Ranking nanobody variants against urease accessory protein UreE

The target, UreE from Bacteroidota (possibly a single domain of it): MIIREKLGTLTSFDIGARTIDHLCLEWFEKGKRILHKRTAQGREVILKFLKERPELQQDDVLYEDDHCLIVVQIEPCDVLVIQPKTMYEMALACYEIGNKHLPLFFQDDELLIPYEAPLHRMLQALGFQCEVQVRRLLYQLKTTVSPHAHTGSGSLFSKILQFTNASSNE

The starting binder, a nanobody (VHH): EVQLVESGGGLVQPGRSLTLSCAASGFTIDIYLMGWYRQAPGKQRELVAAISRIGSFIADSVKGRFTISRDNAKNSIYLQMNSLRPEDTALYYCAAKAPISSKRYWGQGTQVTVSS

Predicted structure:
């Protein structure tokens, strides 16, 4: 089937007796306009969004009929969890991670990033309290690129997506 | 051919324990993100526990009662379920995710029913 737009969030649907099938996405697939995947129940789905940067989220409904819904489910992955103790530590962590153009997530008062061993060592060397967990990366901090008044503009979000897509190659 | 085979489900009384097993074949679990999901009738499939080479997860609803473990020599993962409650009644699935995310595998599931 071909999906061109999301229908809304599951909490706004009356499911009734219908079944729930899942389209499982990696966190870095949430922004892809074109994607070919198979659902958990084995249905072929082709995403062809009209919007250049769709913002798919956990529990977004992609399809419904009288018998079923297809719902987005974000895959868990290895993450670094940072628990800043002070506002200054929060600011420093966000600055250091942002300066490396890495995706950064804020969930349950914690900073989460996709796990990378060199990054883990660097953060520990800087004195941050970090641990490795398995989590879903859901709520990415949005960035606004405010270019210098004498330069054009570019979306930092687009650069992060390009970096993320490049890392999916073996 | 890749397969995940769950076992150990059944009917048990509240407060009792079960151990679920998932045996993998056609790949080695060492570098995979392995997990247990459950789905009750009319509900969304939920992640219960997950384990990788370097990290783990236990859902808050079962923290302190459930433990996930793996045995690379047997190419298997386990879910130890203690102090079972009626709300733990569900079909439990084993799942495996490849490191580069192009491949996702599901077992057929094993039923756990907790009732007096």
């Amino acid at each position: 089937m071909i999906i061109r737009e999301k229908l809304g969030t599951l909490t706004s649907f009356d499911i009734g007796a219908r079944t729930i099938d899942h389209l499982c996405l990696e966190w870095f697939e949430k922004g892809k306009r074109i994607l070919h995947k198979r659902t958990a129940q084995g249905r072929e789905v082709i995403l062809k969004f009209l919007k250049e940067r769709p913002e798919l989220q956990q529990d977004d409904v992609l399809y419904e009929d009288d018998h079923c819904l297809i719902v987005v489910q974000i895959e868990p992955c290895d993450v670094l969890v940072i628990q800043p103790k002070t506002m200054y530590e929060m600011a420093l962590a966000c600055y250091e991670i942002g300066n490396k153009h890495l995706p950064l997530f804020f969930q349950d008062d914690e900073l989460l990033i996709p796990y990378e061993a060199p990054l883990h060592r660097m953060l520990q060397a800087l004195g941050f309290q970090c641990e490795v967990q398995v989590r879903r990366l859901l709520y990415q901090l949005k960035t606004t690129v405010s270019p210098h008044a004498h330069t054009g503009s570019g979306s930092l979000f687009s650069k992060i997506l390009q970096f993320t897509n490049a890392s999916s190659n073996e | 051919e890749v397969q995940l085979v769950e076992s150990g489900g059944g009917l048990v009384q509240p407060g009792r324990s079960l151990t679920l097993s998932c045996a993998a074949s056609g790949f080695t679990i060492d570098i995979y993100l392995m997990g247990w999901y459950r789905q009750a009738p009319g509900k969304q499939r939920e992640l219960v526990a997950a384990i990788s080479r370097i990290g783990s997860f236990i859902a808050d609803s079962v923290k302190g009662r459930f433990t996930i473990s793996r045995d690379n020599a047997k190419n298997s993962i386990y879910l130890q379920m203690n102090s079972l409650r009626p709300e733990d009644t569900a079909l439990y699935y084993c799942a495996a995710k490849a490191p580069i995310s192009s491949k996702r595998y599901w077992g057929q599931g094993t039923q756990v029913t907790v009732s007096s």

The site consists mainly of target strands and loops. In the starting model, the binder's CDR2 lies against target D78, Y115, V132 and V134, while L33 of CDR1 rests on target P76 and V134. CDR3 brings positive charges to the target's E26 and E75, and the binder's framework reaches target L10, H22, D59, Q73 and P76.

Every structure and binding outcome here is predicted by computation, and none is measured. Residues are numbered sequentially along each chain, not by an antibody scheme. Each mutant carries substitutions in the best binder so far, called the incumbent.

1. Does I54→V + F57→L give better predicted affinity than the starting design has? No, far poorer, so the start remains the incumbent. Both positions are in CDR2, where I54 lies against target D78, Y115 and V132, and F57 against target V134. The mutant has no reliable placement on UreE. Trimming both hydrophobic side chains may loosen the loop's fit, but this pair cannot show how much each contributes.

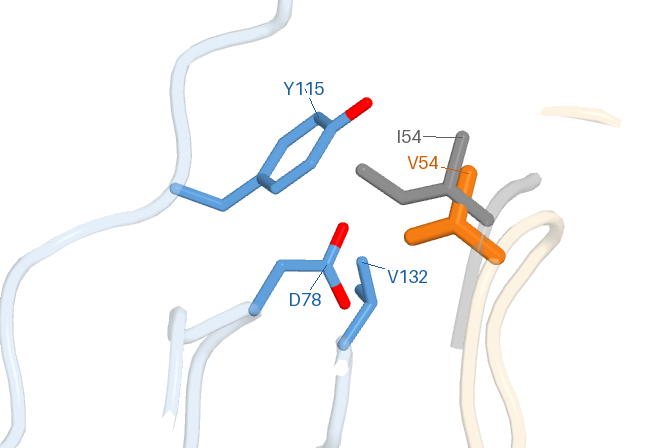
Binder I54→V near target D78, Y115 and V132, with the old side chain gray, the new one orange and target residues blue. The close-ups each come from a single predicted structure, whose polar contacts are dashed; only those that persist from model to model count as bonds in the text.

2. Would I31→Q leave the nanobody binding any differently from the incumbent? Yes, it is predicted to bind more strongly, and this mutant becomes the incumbent. Neither side chain at this CDR1 position keeps a steady contact with UreE. Elsewhere, binder Q39 gains a hydrogen bond to the backbone of target I20, and binder R45 gains packing and a backbone hydrogen bond with target H22. Binder K97 loses its bond to the backbone of target P76. A polar residue may suit a position outside the interface, but any effect on these contacts appears indirect.

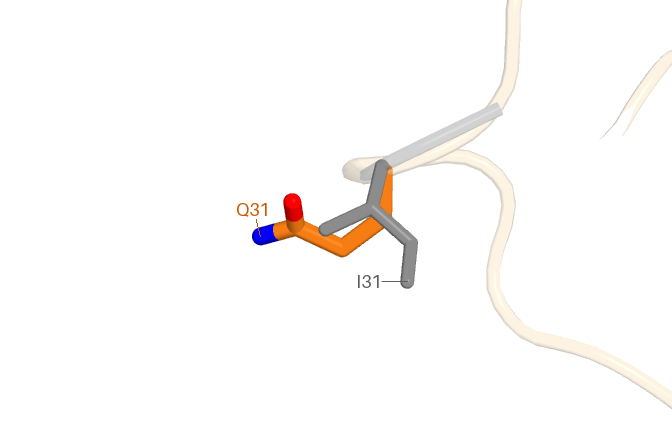
Binder I31→Q, with no target residue near enough to be drawn.

3. Assume K97→N + R104→H is introduced. Is binding predicted to drop? No, it is predicted to stay about level, and the incumbent stays. In CDR3, K97 forms a salt bridge with target E26, and R104 forms one with target E75. N97 and H104 replace these with hydrogen bonds to the same partners. Both still touch target E75, H104 also meets target C24, and binder L33 picks up target C77. Hydrogen bonds and added packing seem able to compensate for the lost charge pairs.

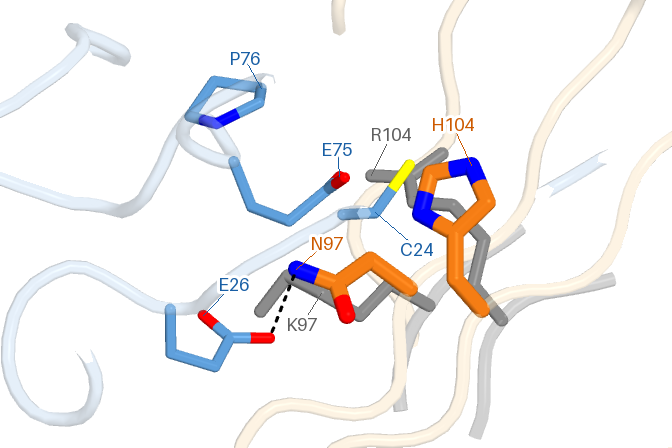
Binder K97→N + R104→H with target C24, E26, E75 and P76.

4. Would swapping the incumbent for the I54→Y mutant improve our hit? No, the prediction is a large setback, and I54 is kept. The isoleucine fits against target D78, Y115 and V132, whereas the tyrosine mutant yields no trustworthy complex. A long aromatic side chain is probably too bulky for this part of the CDR2 interface.

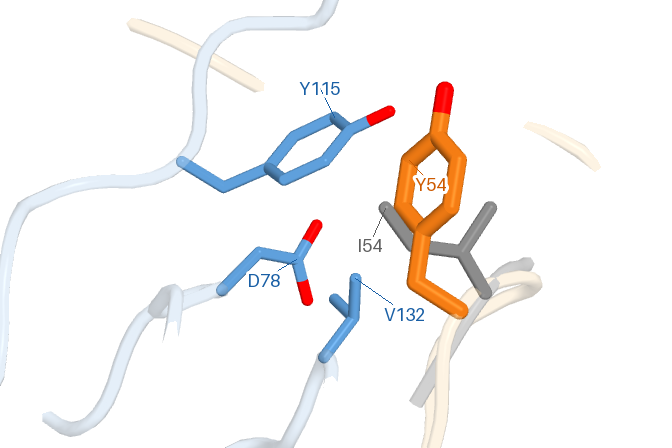
Binder I54→Y with target D78, Y115 and V132.

5. Does S56→A give better affinity than the incumbent has? No, predicted affinity is far poorer, and the substitution is dropped. S56 in CDR2 makes a backbone-to-backbone hydrogen bond with V134, which lies in a target strand. Alanine has the same backbone atoms, yet the mutant cannot be placed with confidence, so that contact alone does not explain the result. One possibility is that alanine, which favors helices, poorly supports a strand-like pairing.

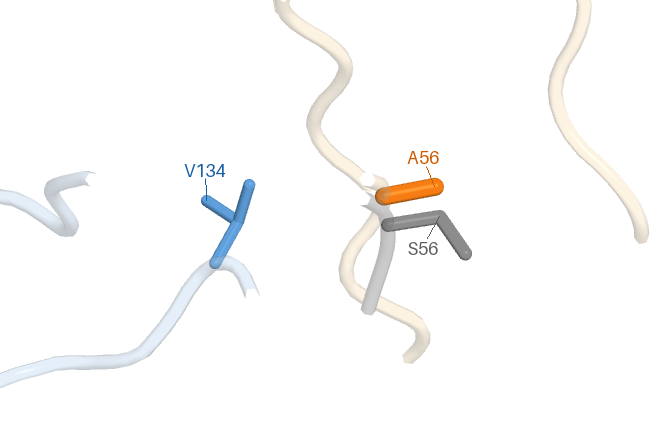
Binder S56→A beside target V134.

6. Would A50→T make the nanobody bind any differently? Yes, it is predicted to bind far more weakly, and the incumbent stands. A50 in CDR2 only grazes target V134, and with threonine no dependable binding arrangement emerges. Light contact need not mean spare room: a branched, partly polar side chain may crowd the target or neighboring binder residues.

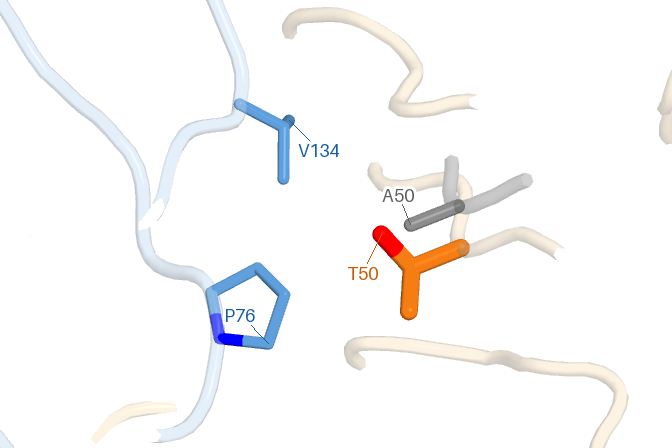
Binder A50→T with target P76 and V134.

7. Suppose L33→D is introduced. Is binding predicted to drop? Yes, sharply, so L33 stays. This CDR1 leucine covers target P76 and V134, both nonpolar, and the aspartate mutant finds no convincing position on UreE. The likely cost is twofold: hydrophobic packing is lost, and a charge would have to shed water to lie against that patch.

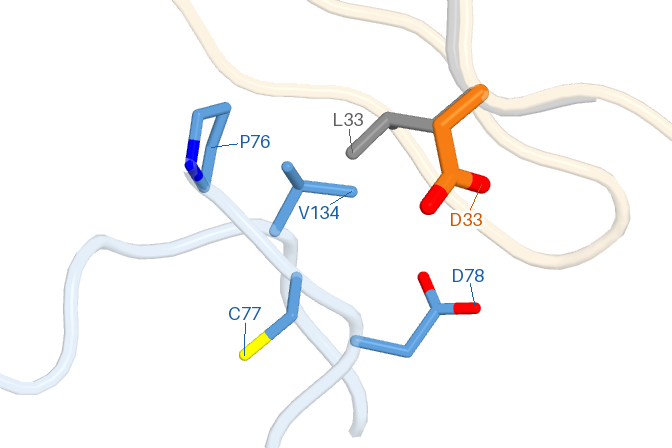
Binder L33→D, overlaid on the earlier design's pose, with target P76, C77, D78 and V134.

8. Would trading the incumbent for L33→S + K97→Y improve our hit? No, it is a large predicted setback, and neither substitution is kept. In the incumbent, L33 rests on target P76 and V134, while K97 touches target E75 and pairs its charge with target E26. The mutant's placement is too uncertain for new contacts to be read. Serine may leave the nonpolar patch uncovered and tyrosine cannot form the salt bridge, but their effects are not separated here.

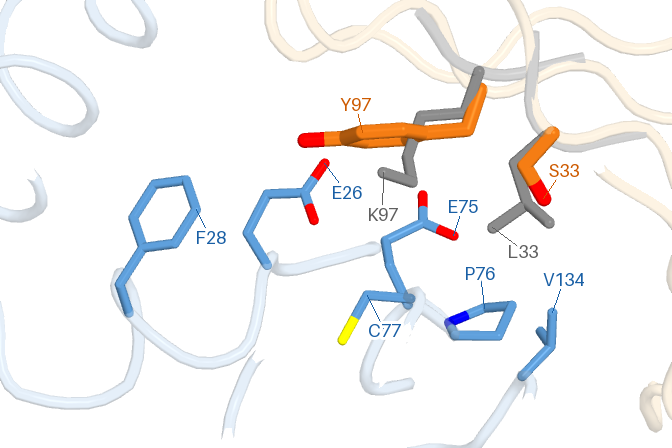
Binder L33→S + K97→Y, overlaid on the earlier design's pose, with target E26, F28, E75, P76, C77 and V134.

9. Does S56→Y give better affinity than the incumbent has? Yes, predicted affinity is better, and the new incumbent carries Y56 along with Q31. The backbone pairing with target V134 is unchanged. Elsewhere, binder L33 now touches target C77, binder Q44 hydrogen-bonds to target Q73, and binder K97 regains its bond to the backbone of target P76. Tyrosine adds no steady contact of its own, so it may help by favoring an extended backbone that seats the loop well.

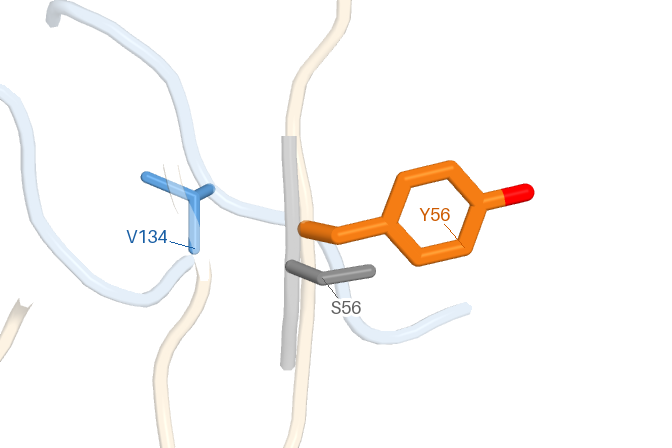
Binder S56→Y beside target V134.

10. Would S52→N leave binding any different from the incumbent's? Yes, modelled binding is far weaker, and S52 is retained. This CDR2 serine hydrogen-bonds to target D78, and the mutant gives no reliable complex. Asparagine can also donate a hydrogen bond, which suggests that the short reach and small size of serine matter as well as its polarity.

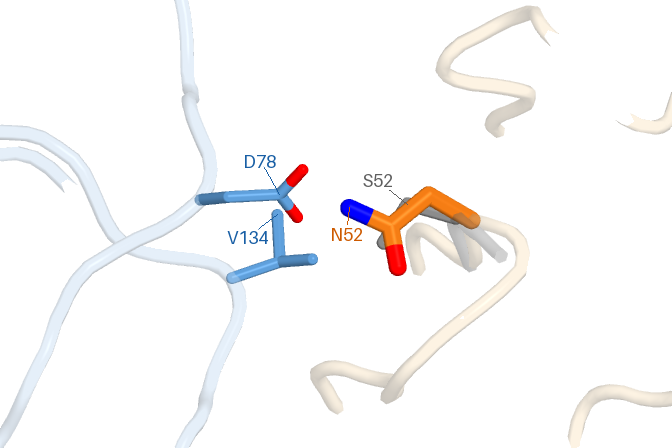
Binder S52→N, overlaid on the earlier design's pose, with target D78 and V134.

11. Assume I54→V is introduced alone. Is binding predicted to drop? Yes, it is predicted to fall, and the incumbent holds. Valine still meets target D78, Y115 and V132. However, binder L33 loses target C77, and the hydrogen bonds from binder Q44 to target Q73 and from binder K97 to the backbone of target P76 disappear. Valine keeps isoleucine's branching but is one carbon smaller, which may subtly change how the whole binder sits.

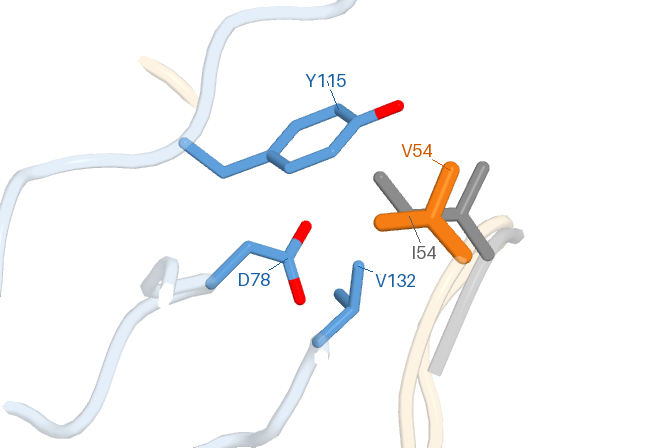
Binder I54→V, with the old binder overlaid on the new pose, near target D78, Y115 and V132.

12. Would replacing the incumbent with G55→V + F57→Q improve our hit? No, a setback is predicted, and the pair is dropped. In CDR2, G55 only brushes target D78 and V132 through V134, whereas V55 presses on target V132. Q57 keeps the contact F57 has with target V134 and adds a hydrogen bond to its backbone. The binder also shifts: its L33 trades target P76 and C77 for D78, its Q44 leaves target L10, its R45 gains a salt bridge with target E75, and its L47 reaches target V134. The new contacts apparently do not repay the displaced packing, though neither substitution can be singled out.

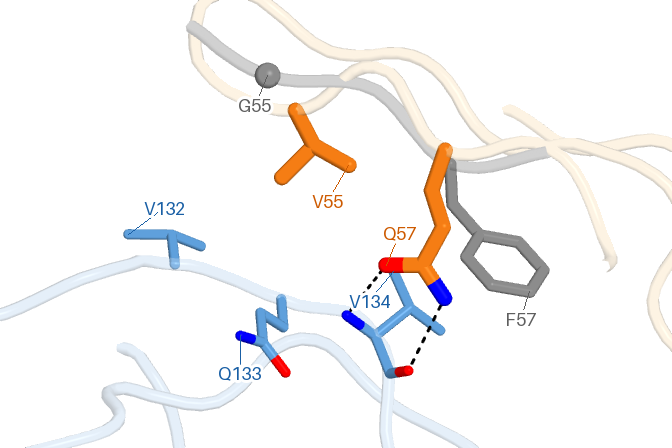
Binder G55→V + F57→Q, with the old binder overlaid on the new pose, near target V132, Q133 and V134.

13. Does I54→L give better affinity than the incumbent has? No, computed affinity is far poorer, so isoleucine stays. Its fit against target D78, Y115 and V132 gives way to an uncertain complex. Leucine has the same size and similar hydrophobicity but branches one carbon farther from the backbone, so shape seems to be what this position selects for.

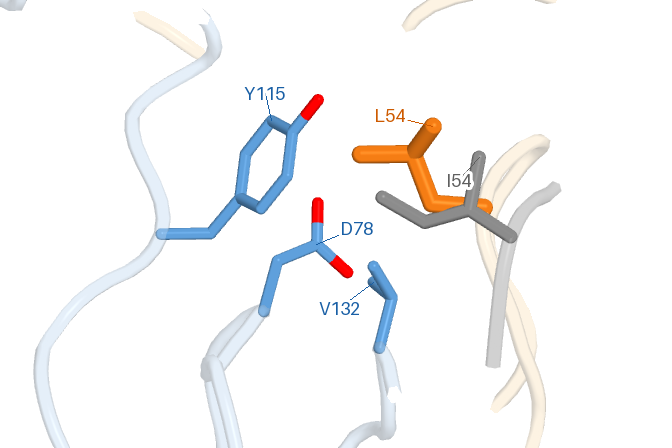
Binder I54→L with target D78, Y115 and V132.

14. Would S52→Y change how the nanobody binds? Yes, it is expected to bind far more weakly, and the incumbent is unchanged. Serine offers its hydroxyl to target D78, while the tyrosine mutant has no well-defined placement. Tyrosine carries its hydroxyl at the far end of a ring and, like asparagine, probably needs more space than is available.

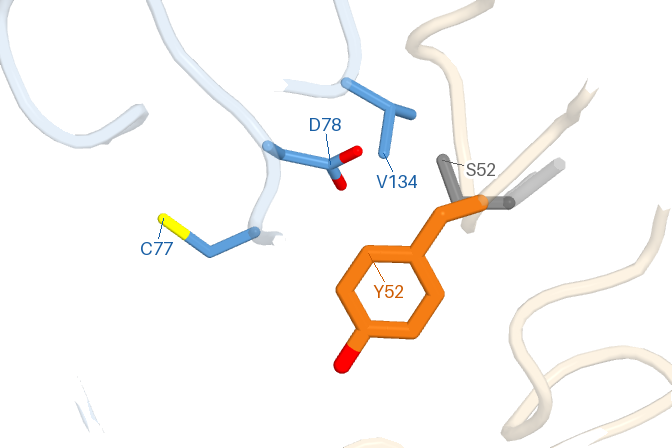
Binder S52→Y with target C77, D78 and V134.

15. Suppose L33→R + I54→Y is introduced. Is binding predicted to drop? Yes, steeply, and both substitutions are discarded. The incumbent's L33 lies on target P76, C77 and V134, and its I54 on target D78, Y115 and V132. No credible complex is found with the two larger side chains. I54→Y is very damaging alone in mutant 4, so this result says little about arginine itself.

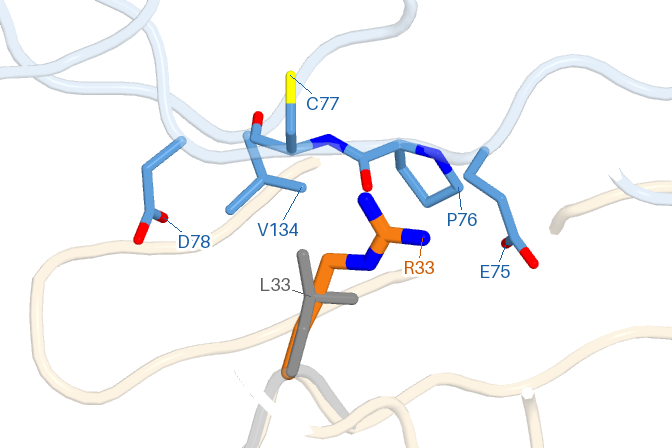
Binder L33→R, overlaid on the earlier design's pose, with target E75, P76, C77, D78 and V134.

16. Would swapping in I54→Y alone improve our hit, now that the incumbent carries Y56? No, it is again a large predicted setback, and I54 remains. The packing against target D78, Y115 and V132 is once more replaced by an unreliable placement. The improvement two residues away does not appear to make room for a ring here.

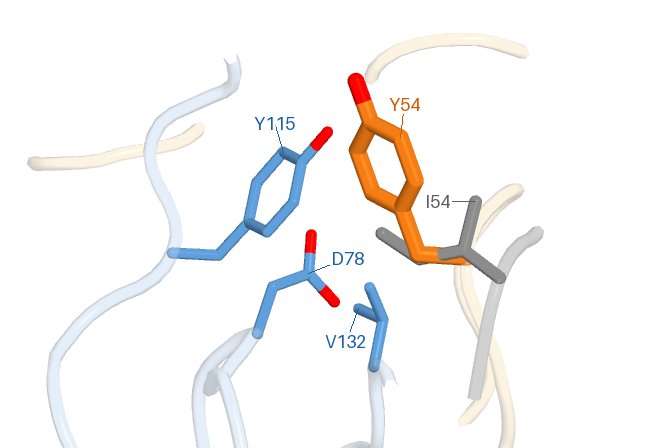
Binder I54→Y beside target D78, Y115 and V132.

17. Does Y56→W + S102→G give better affinity than the incumbent has? Yes, predicted affinity improves, and this mutant takes over as the incumbent. W56 preserves the backbone pairing with target V134. In CDR3, S102 touches and hydrogen-bonds to target E26, which G102 hardly reaches, while binder Q44 gains a hydrogen bond to target H22. The serine's bond is evidently dispensable in this combination, but the local contacts do not explain the gain, and neither substitution can take sole credit.

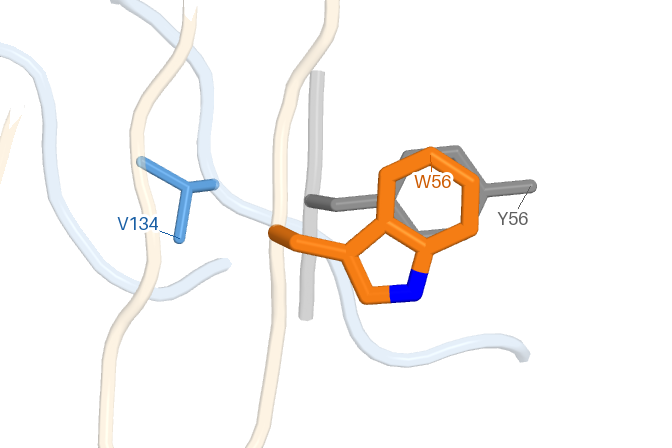
Binder Y56→W beside target V134.

18. Would W56→T leave the nanobody binding any differently from the incumbent? No, predicted binding is essentially the same, and W56 is kept. Both residues make the backbone hydrogen bond with target V134, so a large ring seems unnecessary. Threonine, tryptophan and tyrosine all suit strands, serine less so and alanine poorly, which makes backbone preference a plausible reading of every mutant at this position.

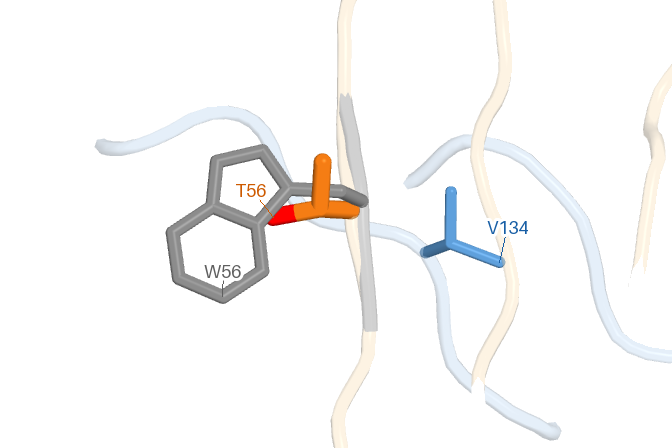
Binder W56→T beside target V134.

The best design overall differs from the start by I31→Q + S56→W + S102→G. Its predicted binding is far better than the start's, and its interface is modelled with confidence.

Its sequence: EVQLVESGGGLVQPGRSLTLSCAASGFTIDQYLMGWYRQAPGKQRELVAAISRIGWFIADSVKGRFTISRDNAKNSIYLQMNSLRPEDTALYYCAAKAPISGKRYWGQGTQVTVSS

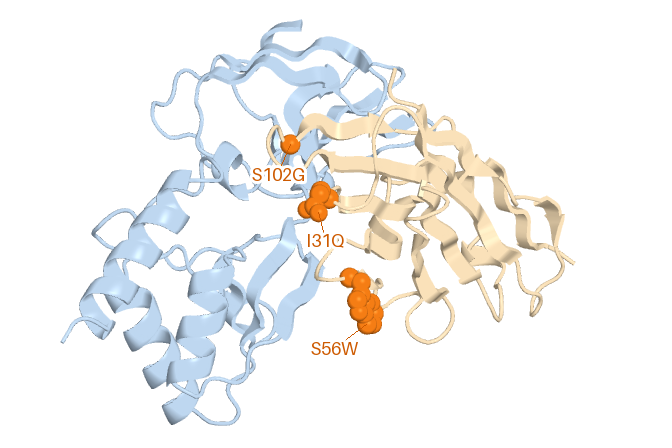
The whole final complex, with the target pale blue, the binder pale orange and the side chains that differ from the start shown as orange spheres.

The predictions favor a closely fitted CDR2 against the target surface around D78, V132 and V134. Binder position 54 prefers isoleucine: valine is worse, and leucine and tyrosine are far worse. Position 52 favors a small serine bonded to target D78, and position 50 favors alanine over threonine. Position 56 pairs with the target through its backbone and does well with tyrosine, tryptophan or threonine. Binder L33 supplies hydrophobic cover for target P76, C77 and V134. Keeping binder G55 and F57 is also favored, although they are changed only in double mutants.

Polar contacts complete the modelled interface. Binder framework residues Q39, Q44 and R45 between them hydrogen-bond to target I20, H22, D59 and Q73, while binder L47 and W106 rest on target P76 and A40, respectively; none of these positions is varied. Binder positions 97 and 104 meet target E26 and E75 about equally well with lysine and arginine or with asparagine and histidine. The changes the predictions most clearly disfavor are added bulk at binder positions 50 and 52, a different shape at 54, alanine at 56 and aspartate at 33.